Side-chain replacements in a nanobody against an Imm33-like protein

The target was an Imm33-like domain-containing protein from Gammaproteobacteria, possibly a single domain of it: MTKEQILLCEKYSTEYYGIDFDQKVGIALQTLESEPLHALRHVDEKGTSGWFIWGGEFKDDSEFFQSLCGVHLHKYCPHILKYLALKPGYRIMIDRKGFEDIWFDNELIS

The starting binder was a 113-residue nanobody: QVQLVESGGGLVQPGRSLRLSCAASGYTRSSIAMAWYRQAPGKQRELVASIFGRDYINYADSVKGRFTISRDNGKNTVYLQMNSLKPEDTAVYYCNVYFTDYWGQGTQVTVSS

Computed backbone of the complex, before any changes:
């Protein structure tokens, strides 16, 4: 888990920027069976990691995202965990068949 | 320390418009996930609109088509344009760094004949 995060950050030549287990993510729990899985990271603040995670199509629904402490992510979305040490500004699109598209979006942090 | 200051509330007649502003300070000039909540007397605070990423926006069903959340790039200000206001929209409106305990002081919106 931590080893996978380090290797991923090395692959993309970026610093390790983990989340604390007390920090929250925004996550659309009802969507996680749909692919691709998406995530993006805003600048973190005290209490939140800056991560937003969903599967498949984004929907305009005020109940789309739930708050989840990072410590519980392994129960709901274990496949995303290795990516969550990417620093604010990163965006992720993955599936369970090996597709991985990871890029930096400066507009998330500027 | 993040500080949030709401403004733009007031007393208006039904059918009119108001534009709320939330100025955020105390962090680097970065886009952050923001939400507007409202709380009417005797009710729990409810999410009205949220914005994250560049354009990922959520609205409560009761305000869709009437309210628009937007962000001013480079000024750390989030807006809520409220059109076609109804008496049911009467509430204190709060801005919030989404999924945190950082809240503004609120601004009162009263829609009355």
């Amino acid at each position: 888990m931590t080893k996978e995060q380090i290797l991923l950050c090395e692959k993309y030549s970026t610093e390790y920027y983990g989340i604390d287990f007390d920090q929250k993510v925004g996550i659309a729990l009802q969507t996680l069976e749909s692919e691709p899985l998406h995530a993006l990271r805003h600048v973190d603040e005290k209490g939140t990691s800056g991560w937003f995670i969903w599967g498949g199509e984004f929907k305009d629904d005020s109940e789309f995202f739930q708050s989840l402490c990072g410590v519980h992510l392994h129960k709901y979305c274990p496949h995303i965990l290795k990516y969550l040490a990417l620093k604010p500004g990163y965006r992720i699109m993955i599936d369970r068949k090996g597709f991985e598209d990871i890029w930096f979006d400066n507009e998330l942090i500027s | 320390q993040v500080q949030l200051v709401e403004s733009g509330g007031g007393l208006v007649q039904p059918g009119r418009s108001l534009r709320l502003s939330c100025a955020a300070s105390g962090y680097t000039r970065s886009s952050i996930a923001m939400a507007w909540y409202r709380q009417a007397p005797g009710k729990q605070r409810e999410l009205v609109a949220s914005i994250f990423g560049r354009d990922y926006i959520n609205y409560a069903d009761s305000v869709k088509g009437r309210f628009t959340i937007s962000r001013d790039n480079g000024k750390n200000t989030v807006y809520l344009q409220m059109n076609s206001l109804k008496p049911e929209d009467t509430a204190v409106y709060y801005c919030n760094v989404y999924f945190t305990d950082y809240w503004g002081q609120g601004t009162q919106v009263t829609v009355s004949s």

The site combined hydrophobic side chains (target L40, F52, W54, F58 and F65) with polar and charged ones (target H42, E45, D60, D61, R91 and E107). All three of the binder's complementarity-determining regions (CDRs) reached it, as did framework residues L47 and K64. Both chains carried an F52, and numbering is sequential along each, not by an antibody scheme. All structures and effects on binding were computed, and none was tested at the bench.

1. The F99L replacement changed a CDR3 ring that lay against target G26, F52, F65, Q66 and S67. The model suggested that it left affinity higher than before, and it became the running best. Leucine kept only the contact with target F52. Elsewhere, binder V2 met target E45 and binder Y102 met target K46, while binder Y59 lost a backbone hydrogen bond to target S62. A smaller hydrophobic side chain may have let the nanobody settle more comfortably.

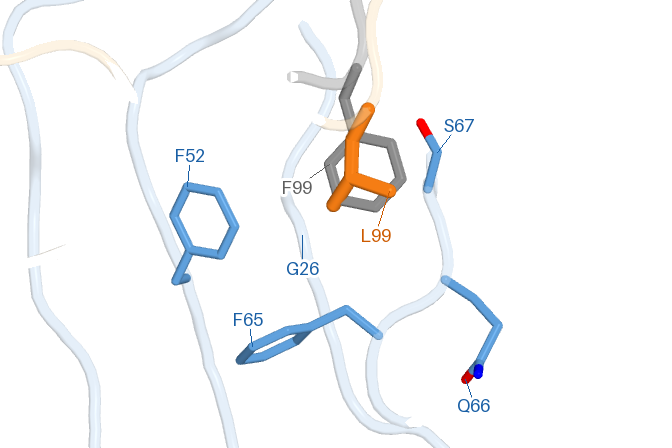
F99L, with the old side chain in gray, the new one in orange, and target G26, F52, F65, Q66 and S67 in blue. The close-ups each come from a single predicted structure, whose polar contacts are dashed; the text counts only contacts that most of the models share.

2. In CDR2, I57T replaced an isoleucine that only grazed target F58 and D60. This mutant was predicted to be a stronger binder than the running best, and was carried forward with F99L. Threonine made the same marginal contacts, so the interface offered no explanation for the gain.

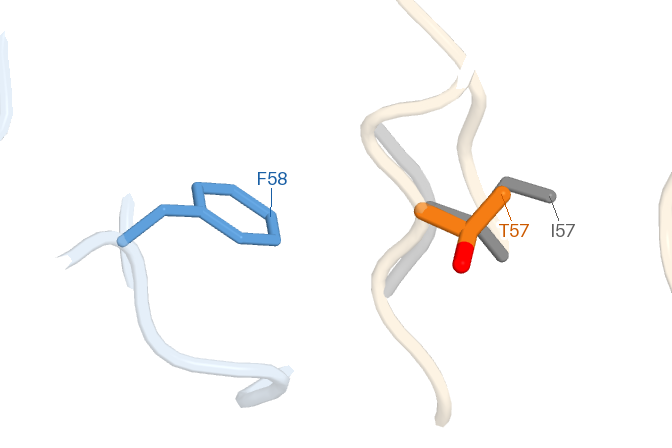
I57T beside target F58.

3. G53S added a side chain to a CDR2 glycine whose backbone hydrogen-bonded to target H42. Computed affinity turned out far lower, and the mutant could not be placed reliably on the target. There was probably no room for even serine, or the loop needed a backbone conformation that glycine adopts most easily.

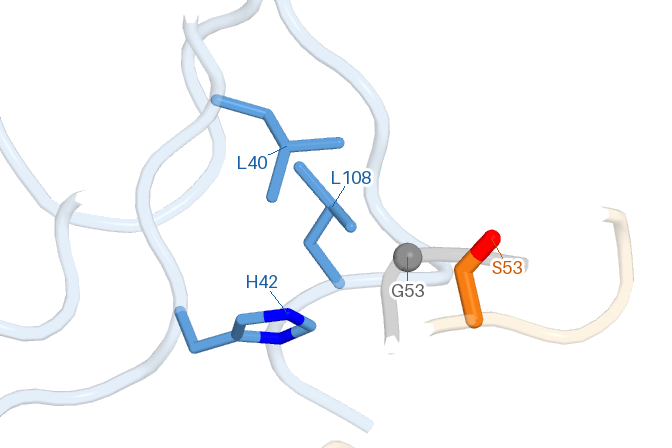
G53S with target L40, H42 and L108.

4. S31I/L99S changed two loops. In the running best, S31 of CDR1 made a backbone hydrogen bond to target H42 and touched target L108, while L99 of CDR3 rested on target F52 and S67. The modeled grip loosened sharply, leaving no dependable binding mode. Isoleucine may have crowded CDR1, or serine may have given up a useful hydrophobic contact; the pair could not distinguish these.

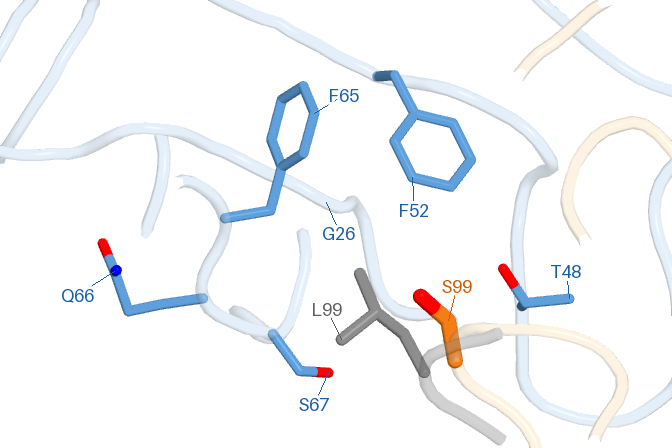
L99S, laid onto the earlier design's pose, with target F52, F65, Q66 and S67.

5. F52W/L99A enlarged one hydrophobic side chain and shortened another. Binder F52, in CDR2, sat among target L40, F52, W54, F58 and F65, and binder L99 touched target F52 and S67. In silico, the pair lowered affinity severely, and the complex had no well-defined arrangement. An oversized indole and a gap left by alanine were both plausible causes.

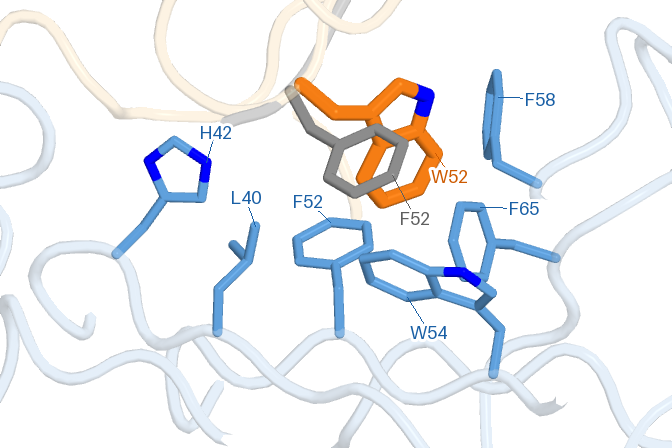
F52W, laid onto the earlier design's pose, among target L40, F52, W54, F58 and F65.

6. G53Y/N58K altered two CDR2 residues: the glycine bonded to target H42, and an asparagine that lay against target F58 and D61 and hydrogen-bonded to the backbone of target K59 and D61. The binder was expected to bind much less avidly, and its placement was uncertain. Given the serine result, tyrosine at 53 could have sufficed, so little could be concluded about lysine at 58.

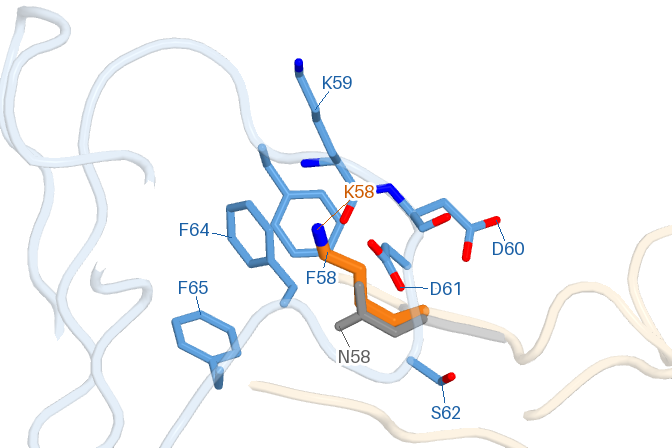
N58K, laid onto the earlier design's pose, near target F58, K59, D60 and D61.

7. A33K put a long, charged side chain in CDR1, where a methyl group had touched target F52. The model suggested that this left affinity far lower, and it gave no trustworthy complex. Lysine was probably both too large and too polar for a close approach to that ring.

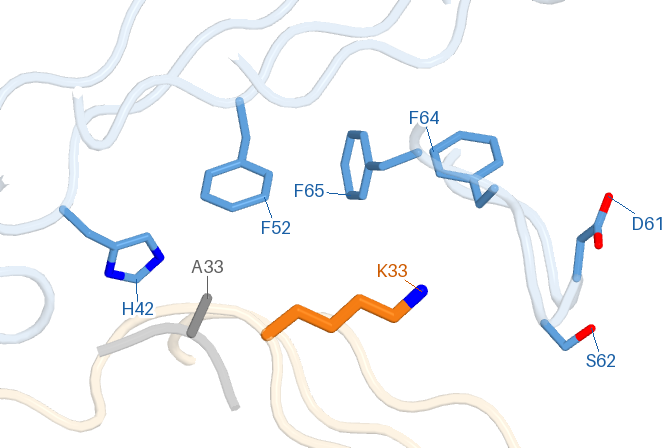
A33K with target H42, F52 and F65.

8. F52N exchanged the binder's ring within the target's L40, F52, W54, F58 and F65 cluster for a small amide. The mutant was predicted to be a much weaker binder than the running best, with no settled orientation. Asparagine presumably underfilled the space and brought polar atoms into hydrophobic surroundings.

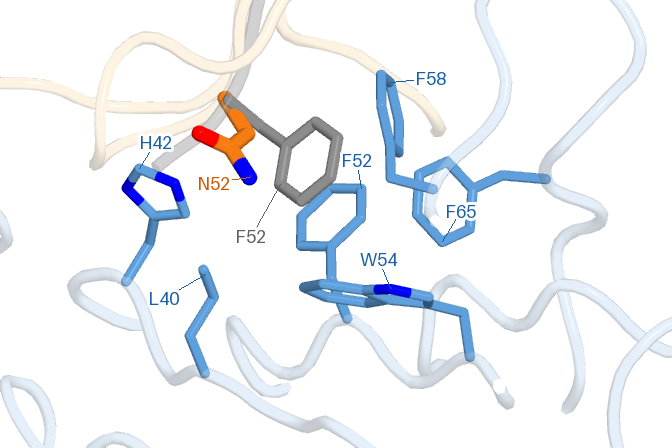
F52N, laid onto the earlier design's pose, among target L40, F52, W54, F58 and F65.

9. F52W was then made alone, replacing the same binder ring in the target's hydrophobic cluster while L99 stayed. Computed affinity turned out far lower, again without a credible pose. Tryptophan was therefore enough to account for the predicted loss in mutant 5, most likely because it exceeded the space available.

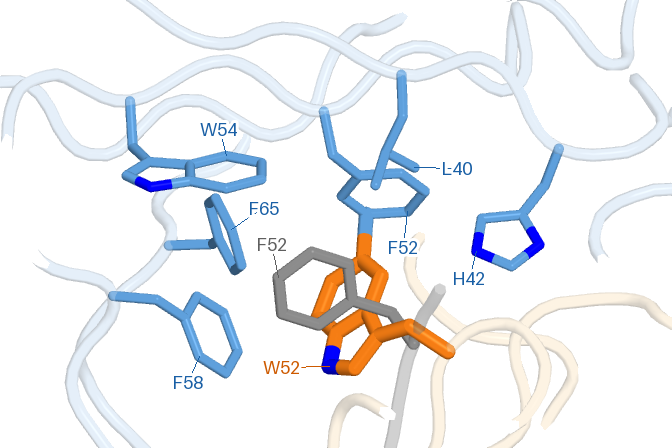
F52W with target L40, H42, F52, W54, F58 and F65.

10. S31D placed a carboxylate on the CDR1 residue that bonded to target H42 and touched target L108. The modeled grip loosened greatly. The backbone hydrogen bond survived, but the L108 contact disappeared. Repulsion from nearby target E107, or the cost of partly burying a charge, may have contributed.

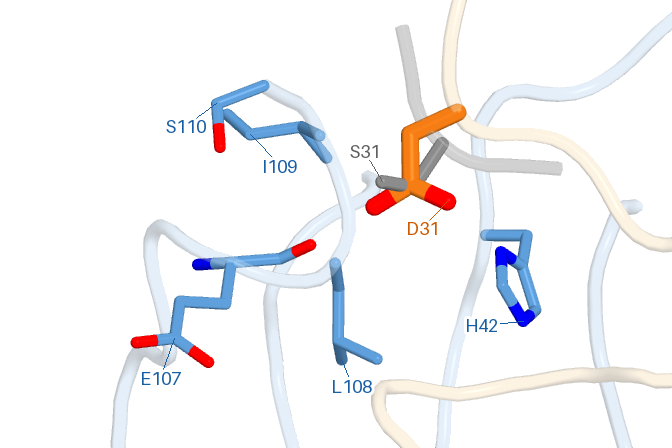
S31D near target H42, E107, L108 and S110.

11. G53R introduced arginine at the CDR2 glycine that bonded to target H42. In silico, it reduced affinity drastically, and no convincing complex emerged. With serine, tyrosine and arginine all associated with large predicted losses, the position appeared to need glycine's small size or backbone freedom.

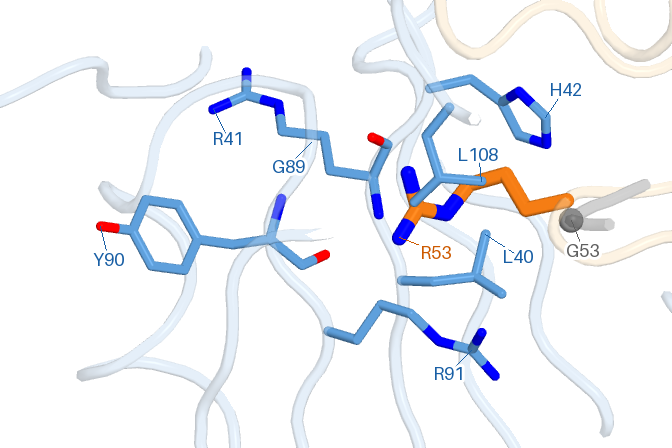
G53R, laid onto the earlier design's pose, near target L40, H42, R91 and L108.

12. R54K changed a CDR2 arginine that lay along target E107 and formed salt bridges with target D105 and E107, close to the like charge of target R91. The binder was expected to bind about as avidly as before, and the running best stayed. Lysine kept the packing and salt bridge with E107. Losing the D105 bridge may have been offset by less repulsion from R91, or neither mattered much.

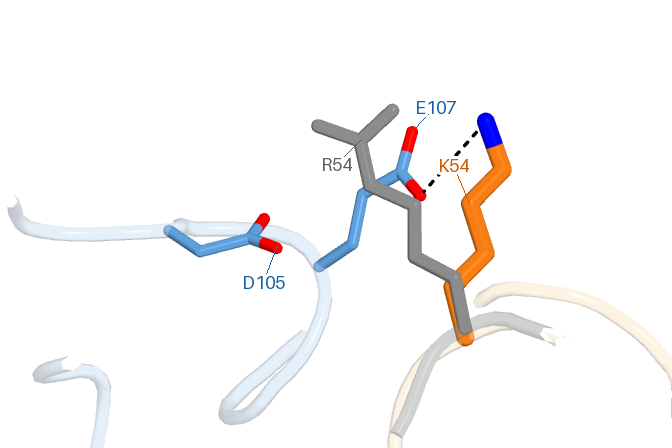
R54K with target D105 and E107.

13. Y27W replaced a CDR1 tyrosine that, in the running best, touched and hydrogen-bonded to target E45. The model suggested that affinity stayed about where it was, and the replacement was not kept. Tryptophan preserved the contact without the hydrogen bond, which was therefore probably worth little.

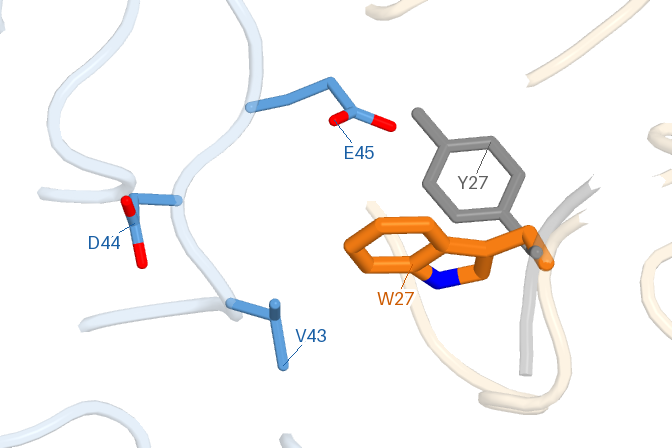
Y27W beside target V43, D44 and E45.

14. Y98H changed a CDR3 ring that rested against target F52. The mutant was predicted to be a weaker binder than the running best. Histidine only brushed that target residue, and its smaller, more polar ring probably covered the hydrophobic surface less well.

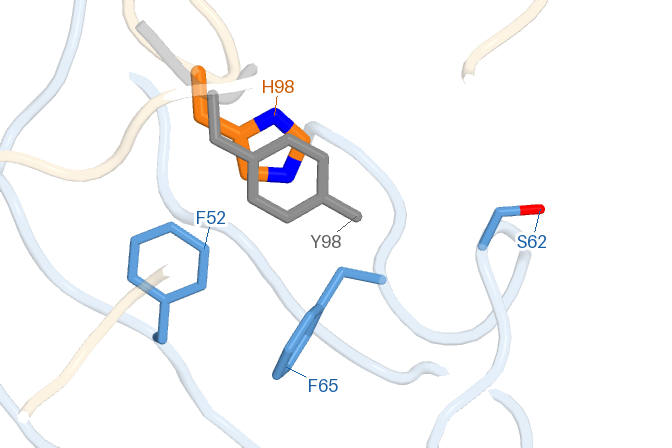
Y98H with target F52, S62 and F65.

15. A33T put a branched side chain in place of the CDR1 alanine touching target F52. Computed affinity turned out much lower, and the binder's position could not be established. Threonine is uncharged and much smaller than lysine, so even modest extra bulk seemed to be poorly tolerated here.

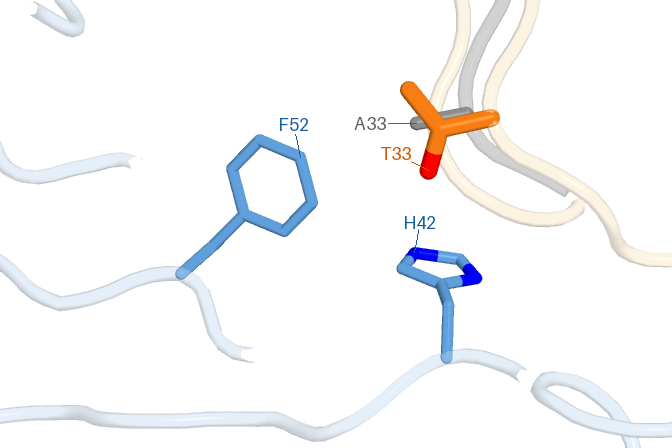
A33T with target H42 and F52.

16. R54H replaced the CDR2 arginine that paired with target D105 and E107. The modeled grip neither tightened nor loosened appreciably, and arginine was retained. Histidine lay against E107 and hydrogen-bonded to it, without a salt bridge. Taken with lysine, this suggested that a polar contact with E107 was sufficient.

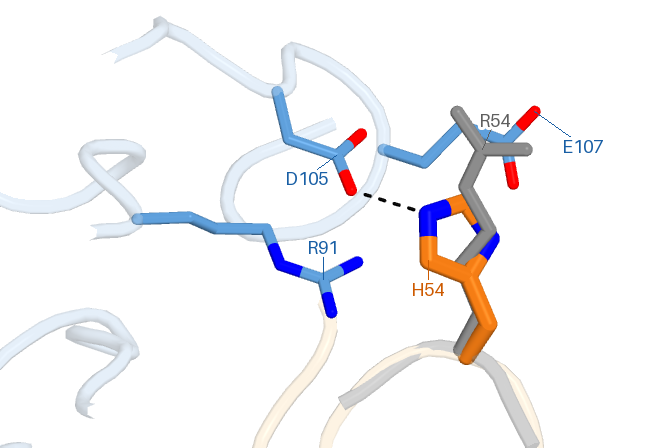
R54H near target R91, D105 and E107.

17. A33S added just a hydroxyl to the binder's methyl group facing target F52. In silico, it lowered affinity, though less than threonine or lysine had. Serine still touched the target ring. It probably came close to fitting, but paid for extra volume and polarity beside a hydrophobic surface.

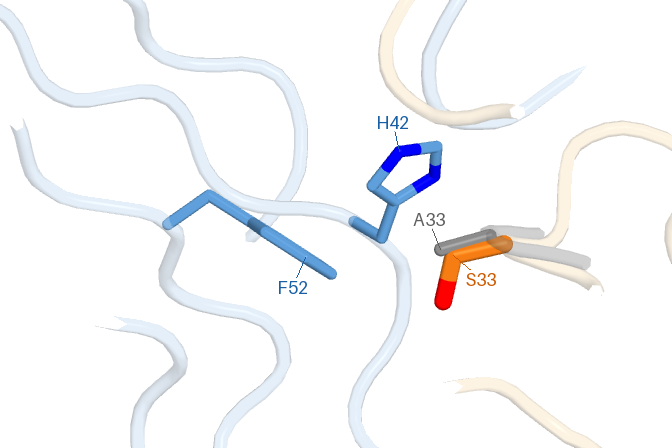
A33S with target H42 and F52.

18. S30T/F52M changed a CDR1 serine that by then only skimmed target S110, along with the CDR2 ring among target L40, F52, W54, F58 and F65. The binder was expected to bind more avidly, and both replacements were kept. T30 made no persistent target contact, while M52 lost target F58 but held the rest of the cluster. Binder T28 gained a hydrogen bond to target E45, binder I32 met target H42, and binder Y98 reached target F65. Flexible, nonpolar methionine may have fitted where tryptophan was too bulky and asparagine too polar, but neither replacement was tried alone, so the credit could not be assigned.

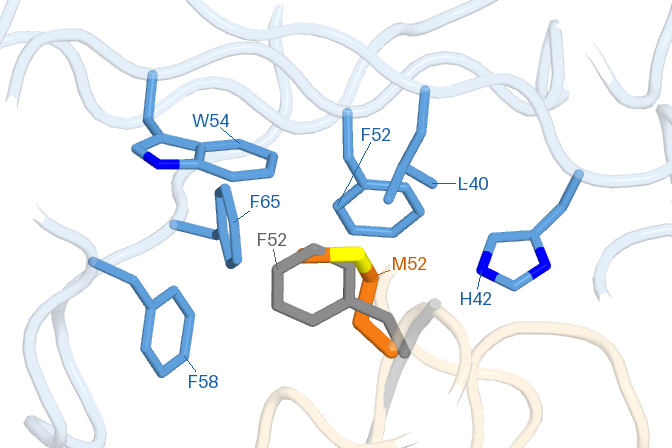
F52M among target L40, H42, F52, W54, F58 and F65.

The best design overall was S30T/F52M/I57T/F99L. It was predicted to bind far better than the starting nanobody, with moderate confidence in the modeled interface.

Final sequence: QVQLVESGGGLVQPGRSLRLSCAASGYTRTSIAMAWYRQAPGKQRELVASIMGRDYTNYADSVKGRFTISRDNGKNTVYLQMNSLKPEDTAVYYCNVYLTDYWGQGTQVTVSS

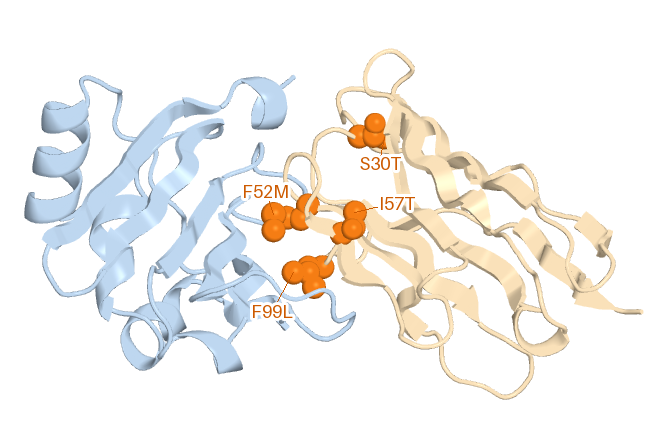
The final complex, with the target in pale blue, the binder in pale orange, and side chains that differ from the start as orange spheres.

The predictions favored a close, carefully sized fit to the target's hydrophobic cluster. Binder position 52 needed a nonpolar side chain of moderate bulk, phenylalanine or, alongside T30, methionine. Around target F52, they favored alanine at binder 33, tyrosine over histidine at 98, and leucine over phenylalanine at 99. Beside target H42, they favored glycine at binder 53 and serine over aspartate at 31. Threonine was preferred to isoleucine at 57, for no evident reason.

Binder Y56 covered target L40, W54 and F58 and hydrogen-bonded to target R91, while binder N58, Y59 and K64 bonded to the target's D60 and D61 loop. These contacts persisted, but none was tested in isolation. There was latitude at binder 54, where arginine, lysine and histidine all engaged target E107, and at 27, where tyrosine and tryptophan served alike. The predictions argued against any side chain at binder 53, anything larger than alanine at 33, tryptophan or a small polar residue at 52, and a negative charge at 31.